# Side-chain swaps in a minibinder against a Maribacter STAS/SEC14 domain-containing protein

The target is a STAS/SEC14 domain-containing protein from Maribacter, or possibly one domain of it: MDIKFKRDQDFLYVDVVGSFDLDSFITLLRRIGSEDNDMIIIDATDLQGTDISYDIRYELVVAAKEYLNEETKYAVVWPPKDINNFIISNLNRFGVTIQIFPKLAKAKKWLLSLS

The starting design is a 77-residue minibinder: NNKEENMGMPVPELIALGYRIMRRVSPYTMEMLHHLDEREAKAVIKHLLKKNGLSASEEKLKKVVDTMYKAVKSGEL

Structure prediction before any mutation:
């Protein structure tokens, strides 16, 4: 799993490519949770192996609850066929501002609507 | 002849172990289980039981998972 960061005036973009790996994704969550940005986009459009099981989704909720901060707004871009709201709804319940989208343009539009 | 999985505990003892495991689950995980649908909640419960050392045949494991799910829904857990 390969991770690339880029930044513009509004967003920190995190491009996630290769194959899904839980330990690498938890490391990513820890890294972005320490970033001093108002809005972060995690773009997994080209990530493979994104039909992750509920045990993996559970572990991601636990890690994200620990590492993500409540002041930052997160948008996740995920392959449309593999989107479900398990992670998002639990994190929203726990005070994390986060949403999942099938396309980058929708993620950006949503984040800008919050500002 | 110490095959743990198939020569292991009868279901009532596995249920007792399941309760001990589930009582140590964090309040956040318990809240998560309350909001999941039945399929999702049972998948997470199965994961938690296995992660914490409950080893059984799939038939026995299903009975323990079903019992833990009912206990979560009833508020016993």
């Amino acid at each position: 799993m390969d991770i690339k960061f880029k930044r513009d005036q509004d967003f920190l973009y995190v491009d996630v490519v290769g194959s899904f790996d839980l330990d690498s994704f938890i490391t990513l969550l820890r890294r972005i949770g320490s970033e001093d940005n108002d809005m972060i986009i995690i773009d997994a459009t080209d990530l493979q192996g994104t039909d992750i099981s509920y045990d993996i989704r559970y572990e991601l909720v636990v890690a994200a609850k620990e590492y993500l901060n409540e002041e930052t707004k997160y948008a996740v871009v995920w392959p449309p066929k593999d989107i479900n709201n398990f992670i998002i709804s639990n994190l929203n319940r726990f005070g994390v501002t986060i949403q999942i989208f099938p396309k980058l343009a929708k993620a950006k539009k949503w984040l800008l609507s919050l500002s | 002849n110490n095959k743990e999985e198939n020569m292991g505990m009868p279901v009532p003892e596995l249920i007792a172990l399941g309760y001990r495991i589930m009582r140590r689950v964090s309040p956040y995980t318990m809240e998560m289980l309350h909001h999941l649908d039945e399929r999702e909640a049972k998948a997470v419960i199965k994961h938690l039981l296995k992660k914490n050392g409950l080893s059984a045949s799939e038939e026995k494991l299903k009975k323990v998972v079903d019992t833990m799910y009912k206990a979560v829904k009833s508020g016993e857990l």

The site is a helical surface of the target. It offers aromatic rings (Y54, Y58, F86 and F94), the small hydrophobic V61 and V62, and the polar N90, along with acidic D55 and E59 and basic K65 and R93. The binder meets it with its second and third helices and the loop between them.

All structures and binding changes here are computed, not measured, and reflect how a structure prediction model rates each variant's interface. Each step makes one or more swaps in the current lead, the best design up to that point, and is judged against it.

## 1. T29L

Binder T29, in helix 2, lies against target Y58 and hydrogen-bonds to it. Swapping it for leucine is expected to hurt binding badly, and the starting design remains the current lead.

The model cannot place this variant reliably, so there are no new contacts to read. Leucine lacks threonine's hydroxyl and takes more room, so the lost bond, crowding at Y58 or both could be responsible.

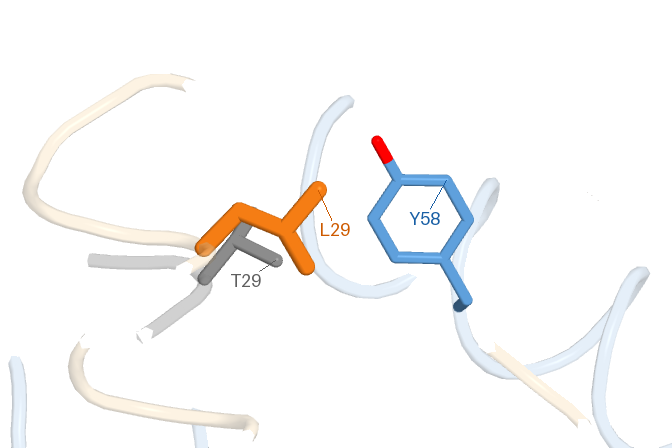
T29L beside target Y58, with the old side chain in gray, the new one in orange and the target residue in blue. Dashes in these pictures mark polar contacts in a single prediction; the text follows the consensus of the predictions, so the two can differ.

## 2. R39L

In helix 3, binder R39 forms a hydrogen bond with target Y54. Leucine in its place leaves predicted binding about the same, and the swap is not kept.

L39 makes no lasting contact with the target, and neighboring binder E40 also loses its hydrogen bond to Y54. These bonds apparently contribute little, or something else offsets their loss.

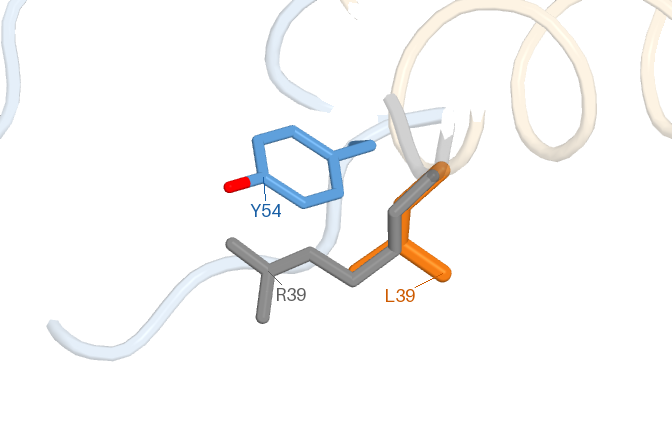
R39L, shown with target Y54.

## 3. R39Q/E40D

Binder R39 and E40 both hydrogen-bond to target Y54, and E40 also rests against it. Changing them to glutamine and aspartate is expected to hurt a great deal, so both stay as they are.

No trustworthy model of the complex emerges. Aspartate keeps the charge of glutamate but is one carbon shorter, and may fall short of Y54. Because the swaps come together, neither can be blamed alone.

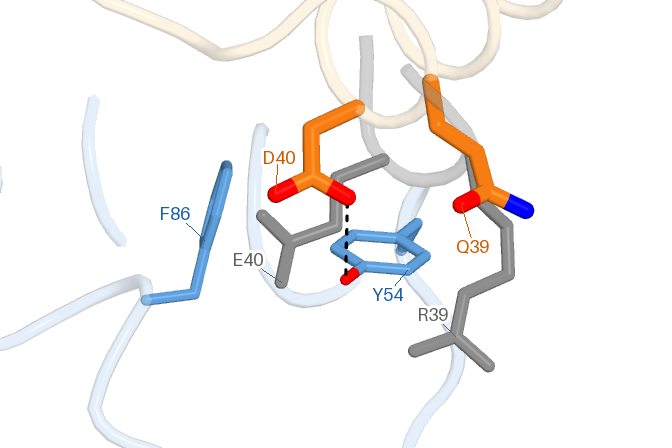
R39Q/E40D, with target Y54 and F86.

## 4. R39V

Valine now replaces binder R39, the arginine hydrogen-bonded to target Y54. The swap is expected to help, and this variant becomes the current lead.

V39 only grazes Y54, and binder E40 again loses its hydrogen bond to that tyrosine. Leucine removes the same bonds without a gain, so losing arginine is not the whole explanation. Valine's compact shape, branched at the beta carbon next to the backbone, may suit this edge of the interface.

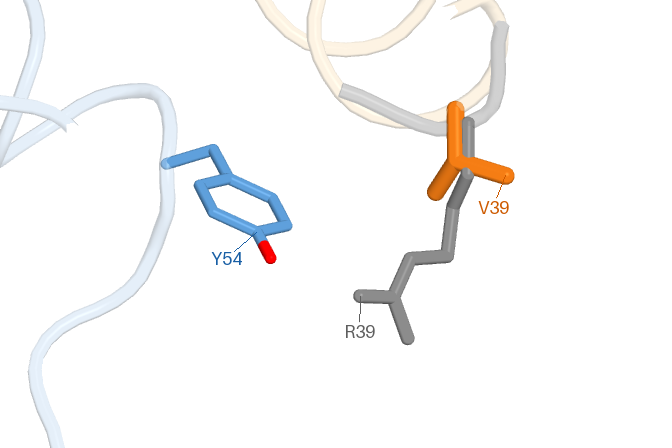
R39V next to target Y54.

## 5. V39L/E40L

In the current lead, binder V39 brushes target Y54, while E40 lies against Y54 and F86. Making both leucine is expected to hurt severely, and the pair is dropped.

The binder's placement becomes too uncertain to interpret. Leucine at 39 is tolerated in step 2, which casts suspicion on E40L, although this step does not isolate it.

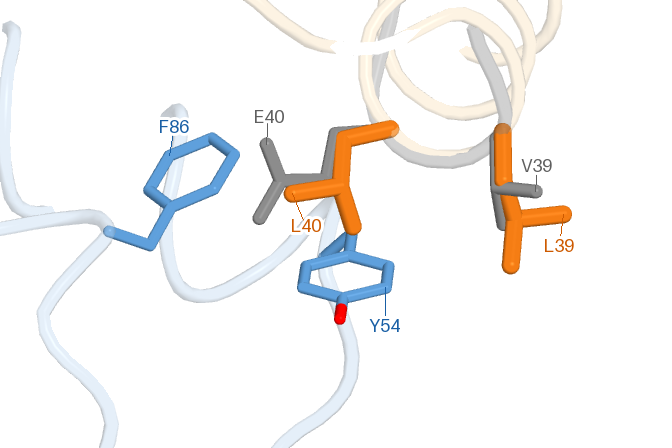
V39L/E40L laid onto the earlier design's pose, with target Y54 and F86.

## 6. L36Y/H47Y

Binder L36, in the loop, touches target F86. Binder H47, in helix 3, sits against target D55 and Y58 and hydrogen-bonds to E59. With tyrosine at both positions, predicted binding falls sharply, and the current lead stands.

The model settles on no dependable arrangement. Tyrosine is larger than either original residue, so it may crowd the interface, and at 47 it probably cannot reproduce histidine's bonding geometry. Either swap could account for the loss.

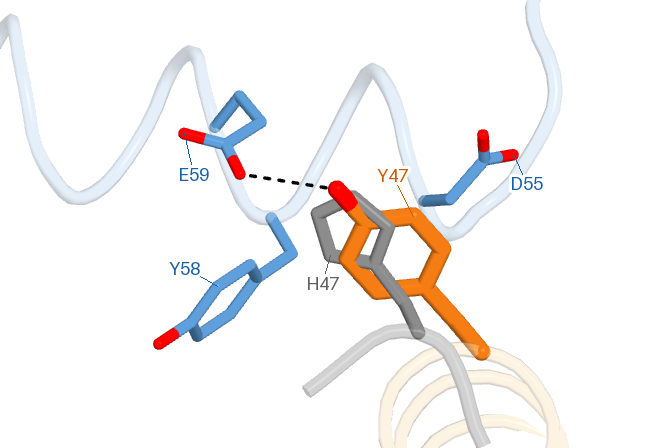
The H47Y swap, with target D55, Y58 and E59.

## 7. E40F

Binder E40, which rests against target Y54 and F86, becomes phenylalanine. This is expected to hurt greatly, so glutamate stays.

The variant has no reliable docked position, but this time the loss belongs to position 40 alone. Aromatic neighbors do not guarantee room for another ring. Glutamate's flexible stem and charged tip may fit here in a way that a rigid, nonpolar group cannot.

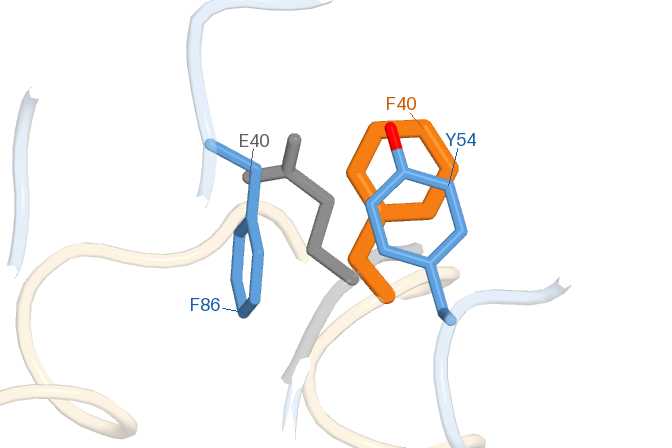
E40F, shown with target Y54 and F86.

## 8. L36M

Methionine takes the place of binder L36, the loop residue touching target F86. The swap is expected to make little difference, and leucine is retained.

M36 still meets F86, while binder V44 loses its contact with that ring. A flexible hydrophobic side chain of similar size seems an adequate substitute, with no net advantage.

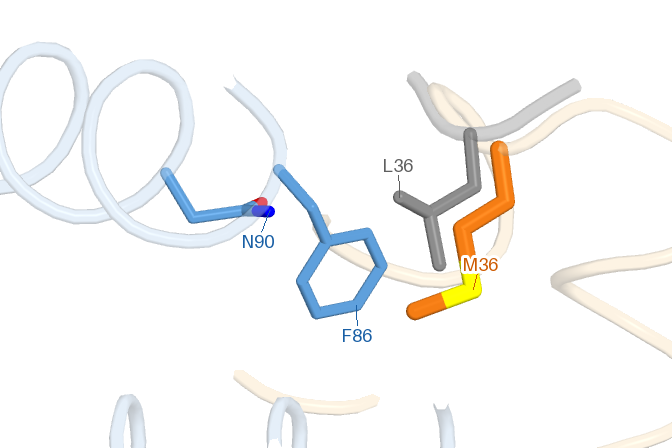
L36M near target F86 and N90.

## 9. H35Q/V44I

Binder H35, in helix 2, lies along target R93 and hydrogen-bonds to it in the starting design. Binder V44, in helix 3, nestles against target Y58 and F86. Glutamine at 35 with isoleucine at 44 is expected to hurt substantially, and neither is carried forward.

The predicted complex is too uncertain to show why. Isoleucine's extra carbon might overfill the space by the rings, or glutamine might be a poor replacement for histidine's flat face against R93.

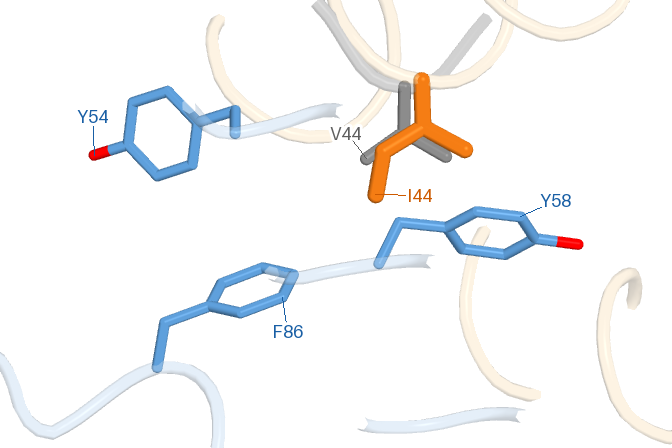
The V44I swap among target Y54, Y58 and F86.

## 10. V39I

Binder V39, in glancing contact with target Y54, grows by one carbon to isoleucine. Predicted binding is essentially unchanged, so valine remains.

I39 touches Y54 just as lightly. Isoleucine and valine are both beta-branched, unlike leucine, which fits a preference for that shape here. Such a faint contact does not establish a mechanism.

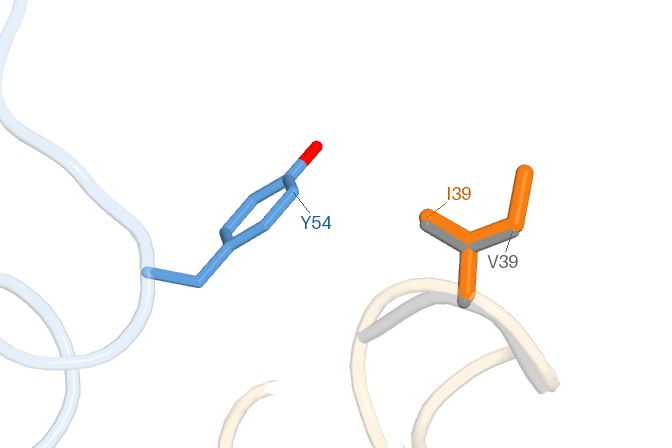
V39I beside target Y54.

## 11. Y28E/V44F

Binder Y28, in helix 2, leans on target K65 and F94, and binder V44 contacts target Y58 and F86. Glutamate at 28 together with phenylalanine at 44 is expected to hurt heavily, and the current lead is unchanged.

The model gives no credible binding position. Glutamate could in principle pair with K65, but it gives up hydrophobic surface against F94, while phenylalanine may be too large for valine's space. Their effects cannot be separated.

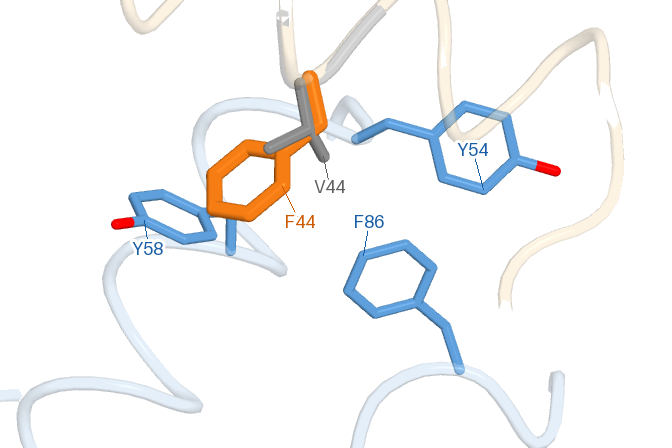
V44F, from the variant laid onto the earlier design's pose, with target Y54, Y58 and F86.

## 12. D37N

Binder D37 sits in the loop and has no consistent contact with the target. Changing it to asparagine is expected to help, and the swap joins R39V in the current lead.

N37 makes no steady contact either, so the contacts do not explain the gain. Removing a negative charge while keeping nearly the same shape might alter the loop's conformation or its longer-range electrostatics.

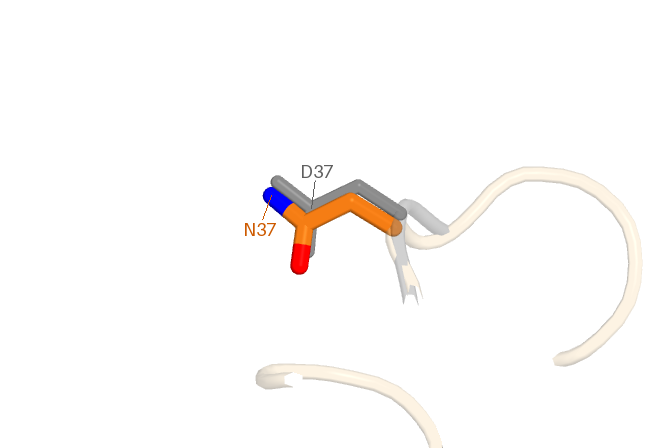
D37N, with no target residue close enough to be drawn.

## 13. L36M

Binder L36, still against target F86, is again swapped for methionine, now with N37 beside it. The expected effect is neutral, and the swap is set aside.

M36 keeps the F86 contact, and this time binder A43 loses touch with target Y54. In both backgrounds, methionine appears to shift nearby packing without improving it.

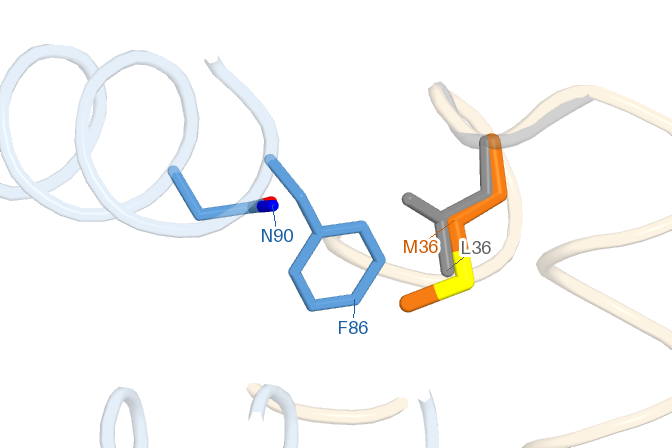
L36M in the N37 background, with target F86 and N90.

## 14. Y28I/E31D

In helix 2, binder Y28 contacts target K65 and F94, and binder E31 lies against target R93 and F94. They become isoleucine and aspartate. Together the swaps are expected to help, and both enter the current lead.

I28 keeps the same partners, so those contacts do not require a ring. D31 still touches F94 and now forms a salt bridge, a close pairing of opposite charges, with R93. That bridge is a plausible source of the gain, though this step alone cannot assign credit.

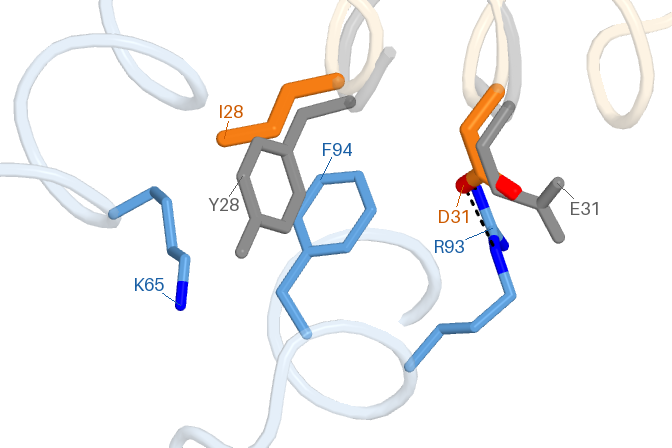
Y28I/E31D, with target K65, R93 and F94.

## 15. D31E

Binder D31, bridged to target R93 and touching F94, returns to glutamate while I28 stays. The reversal is expected to hurt, so aspartate is kept.

E31 lies against R93 and F94 but forms no salt bridge. Since the charge is the same, the shorter side chain probably positions its carboxylate better. This supports a contribution from E31D in step 14 and leaves that of Y28I unresolved.

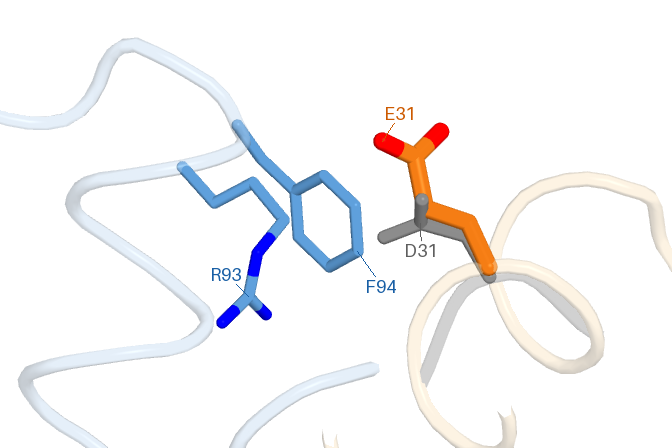
D31E beside target R93 and F94.

## 16. D31F

Phenylalanine replaces binder D31, the partner of target R93 and neighbor of F94. A large loss of binding is predicted, and the swap is discarded.

F31 contacts both target residues, but it has no charge to pair with arginine. Added hydrophobic surface seems a poor trade for the salt bridge.

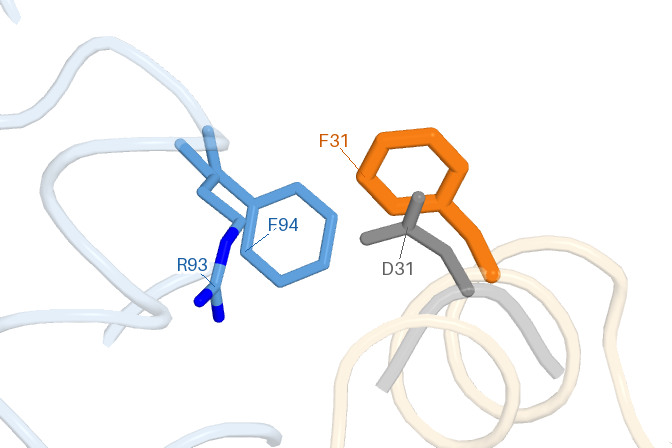
D31F, shown with target R93 and F94.

## 17. D31K

Lysine reverses the charge of binder D31, which pairs with target R93 and rests on F94. This is expected to hurt markedly, and D31 stays.

K31 retains only the F94 contact, and its positive charge probably repels R93. Across the variants at 31, losing the acid appears more costly than lengthening it.

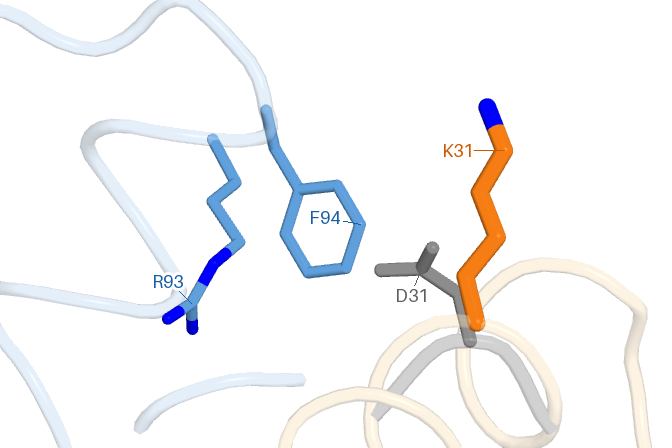
D31K near target R93 and F94.

## 18. E40F

Binder E40 still lies against target Y54 and F86, and phenylalanine is tried there in the updated lead. As in step 7, the swap is expected to hurt badly and is not kept.

This time the contacts can be read: F40 touches both Y54 and F86, just as glutamate does, so they do not explain the loss. The ring may fit awkwardly, or glutamate's charge may matter beyond its direct contacts.

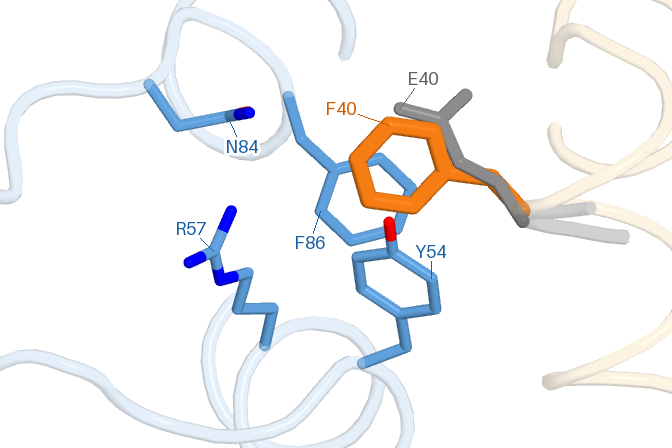
E40F, with target Y54, R57, N84 and F86.

## The resulting design

The best design overall is the lead from step 14, carrying Y28I/E31D/D37N/R39V. It is predicted to bind far better than the start, and its interface is modelled with confidence.

Its sequence is: NNKEENMGMPVPELIALGYRIMRRVSPITMDMLHHLNEVEAKAVIKHLLKKNGLSASEEKLKKVVDTMYKAVKSGEL

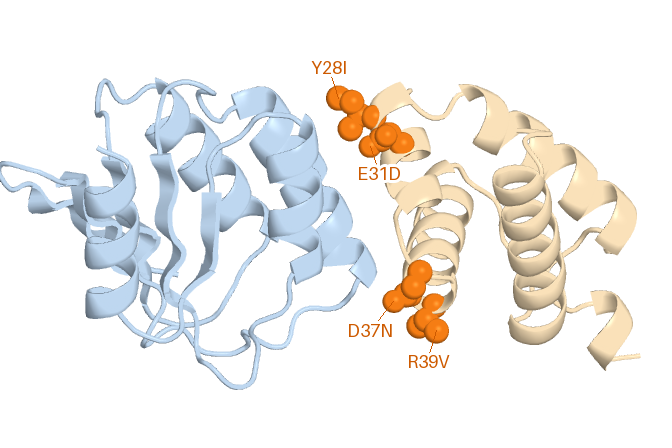
The whole final complex, with the target in pale blue, the binder in pale orange and the side chains that differ from the start as orange spheres.

## What this target wants from a binder

The predictions favor close-fitting coverage of the target's aromatic rings. Binder T29, M32, V44, H47 and L48 surround target Y58, with T29 supplying a hydrogen bond. Binder L36, E40 and V44 cover target F86, binder E40 and A43 meet target Y54, and binder I28, D31 and M32 meet target F94. Positions 32, 43 and 48 are never varied, so their roles rest on the modelled contacts alone.

Around this core, the predictions favor well-placed polar partners. The clearest is aspartate at binder 31 for target R93, where both length and charge seem to count. Binder H47 hydrogen-bonds to target E59 and binder K51 forms a salt bridge with it, though neither is tested alone. At the binder's margins, the preferences are leucine or methionine at 36, asparagine over aspartate at 37, and valine or isoleucine at 39.

The predictions argue against leucine at binder 29, phenylalanine at 40, and phenylalanine or lysine at 31. Enlarging V44, replacing H35 or H47, and putting aspartate or leucine at 40 also look risky, but that evidence comes only from paired swaps. Although the site is rich in aromatic rings, no variant that adds one to the binder improves predicted binding.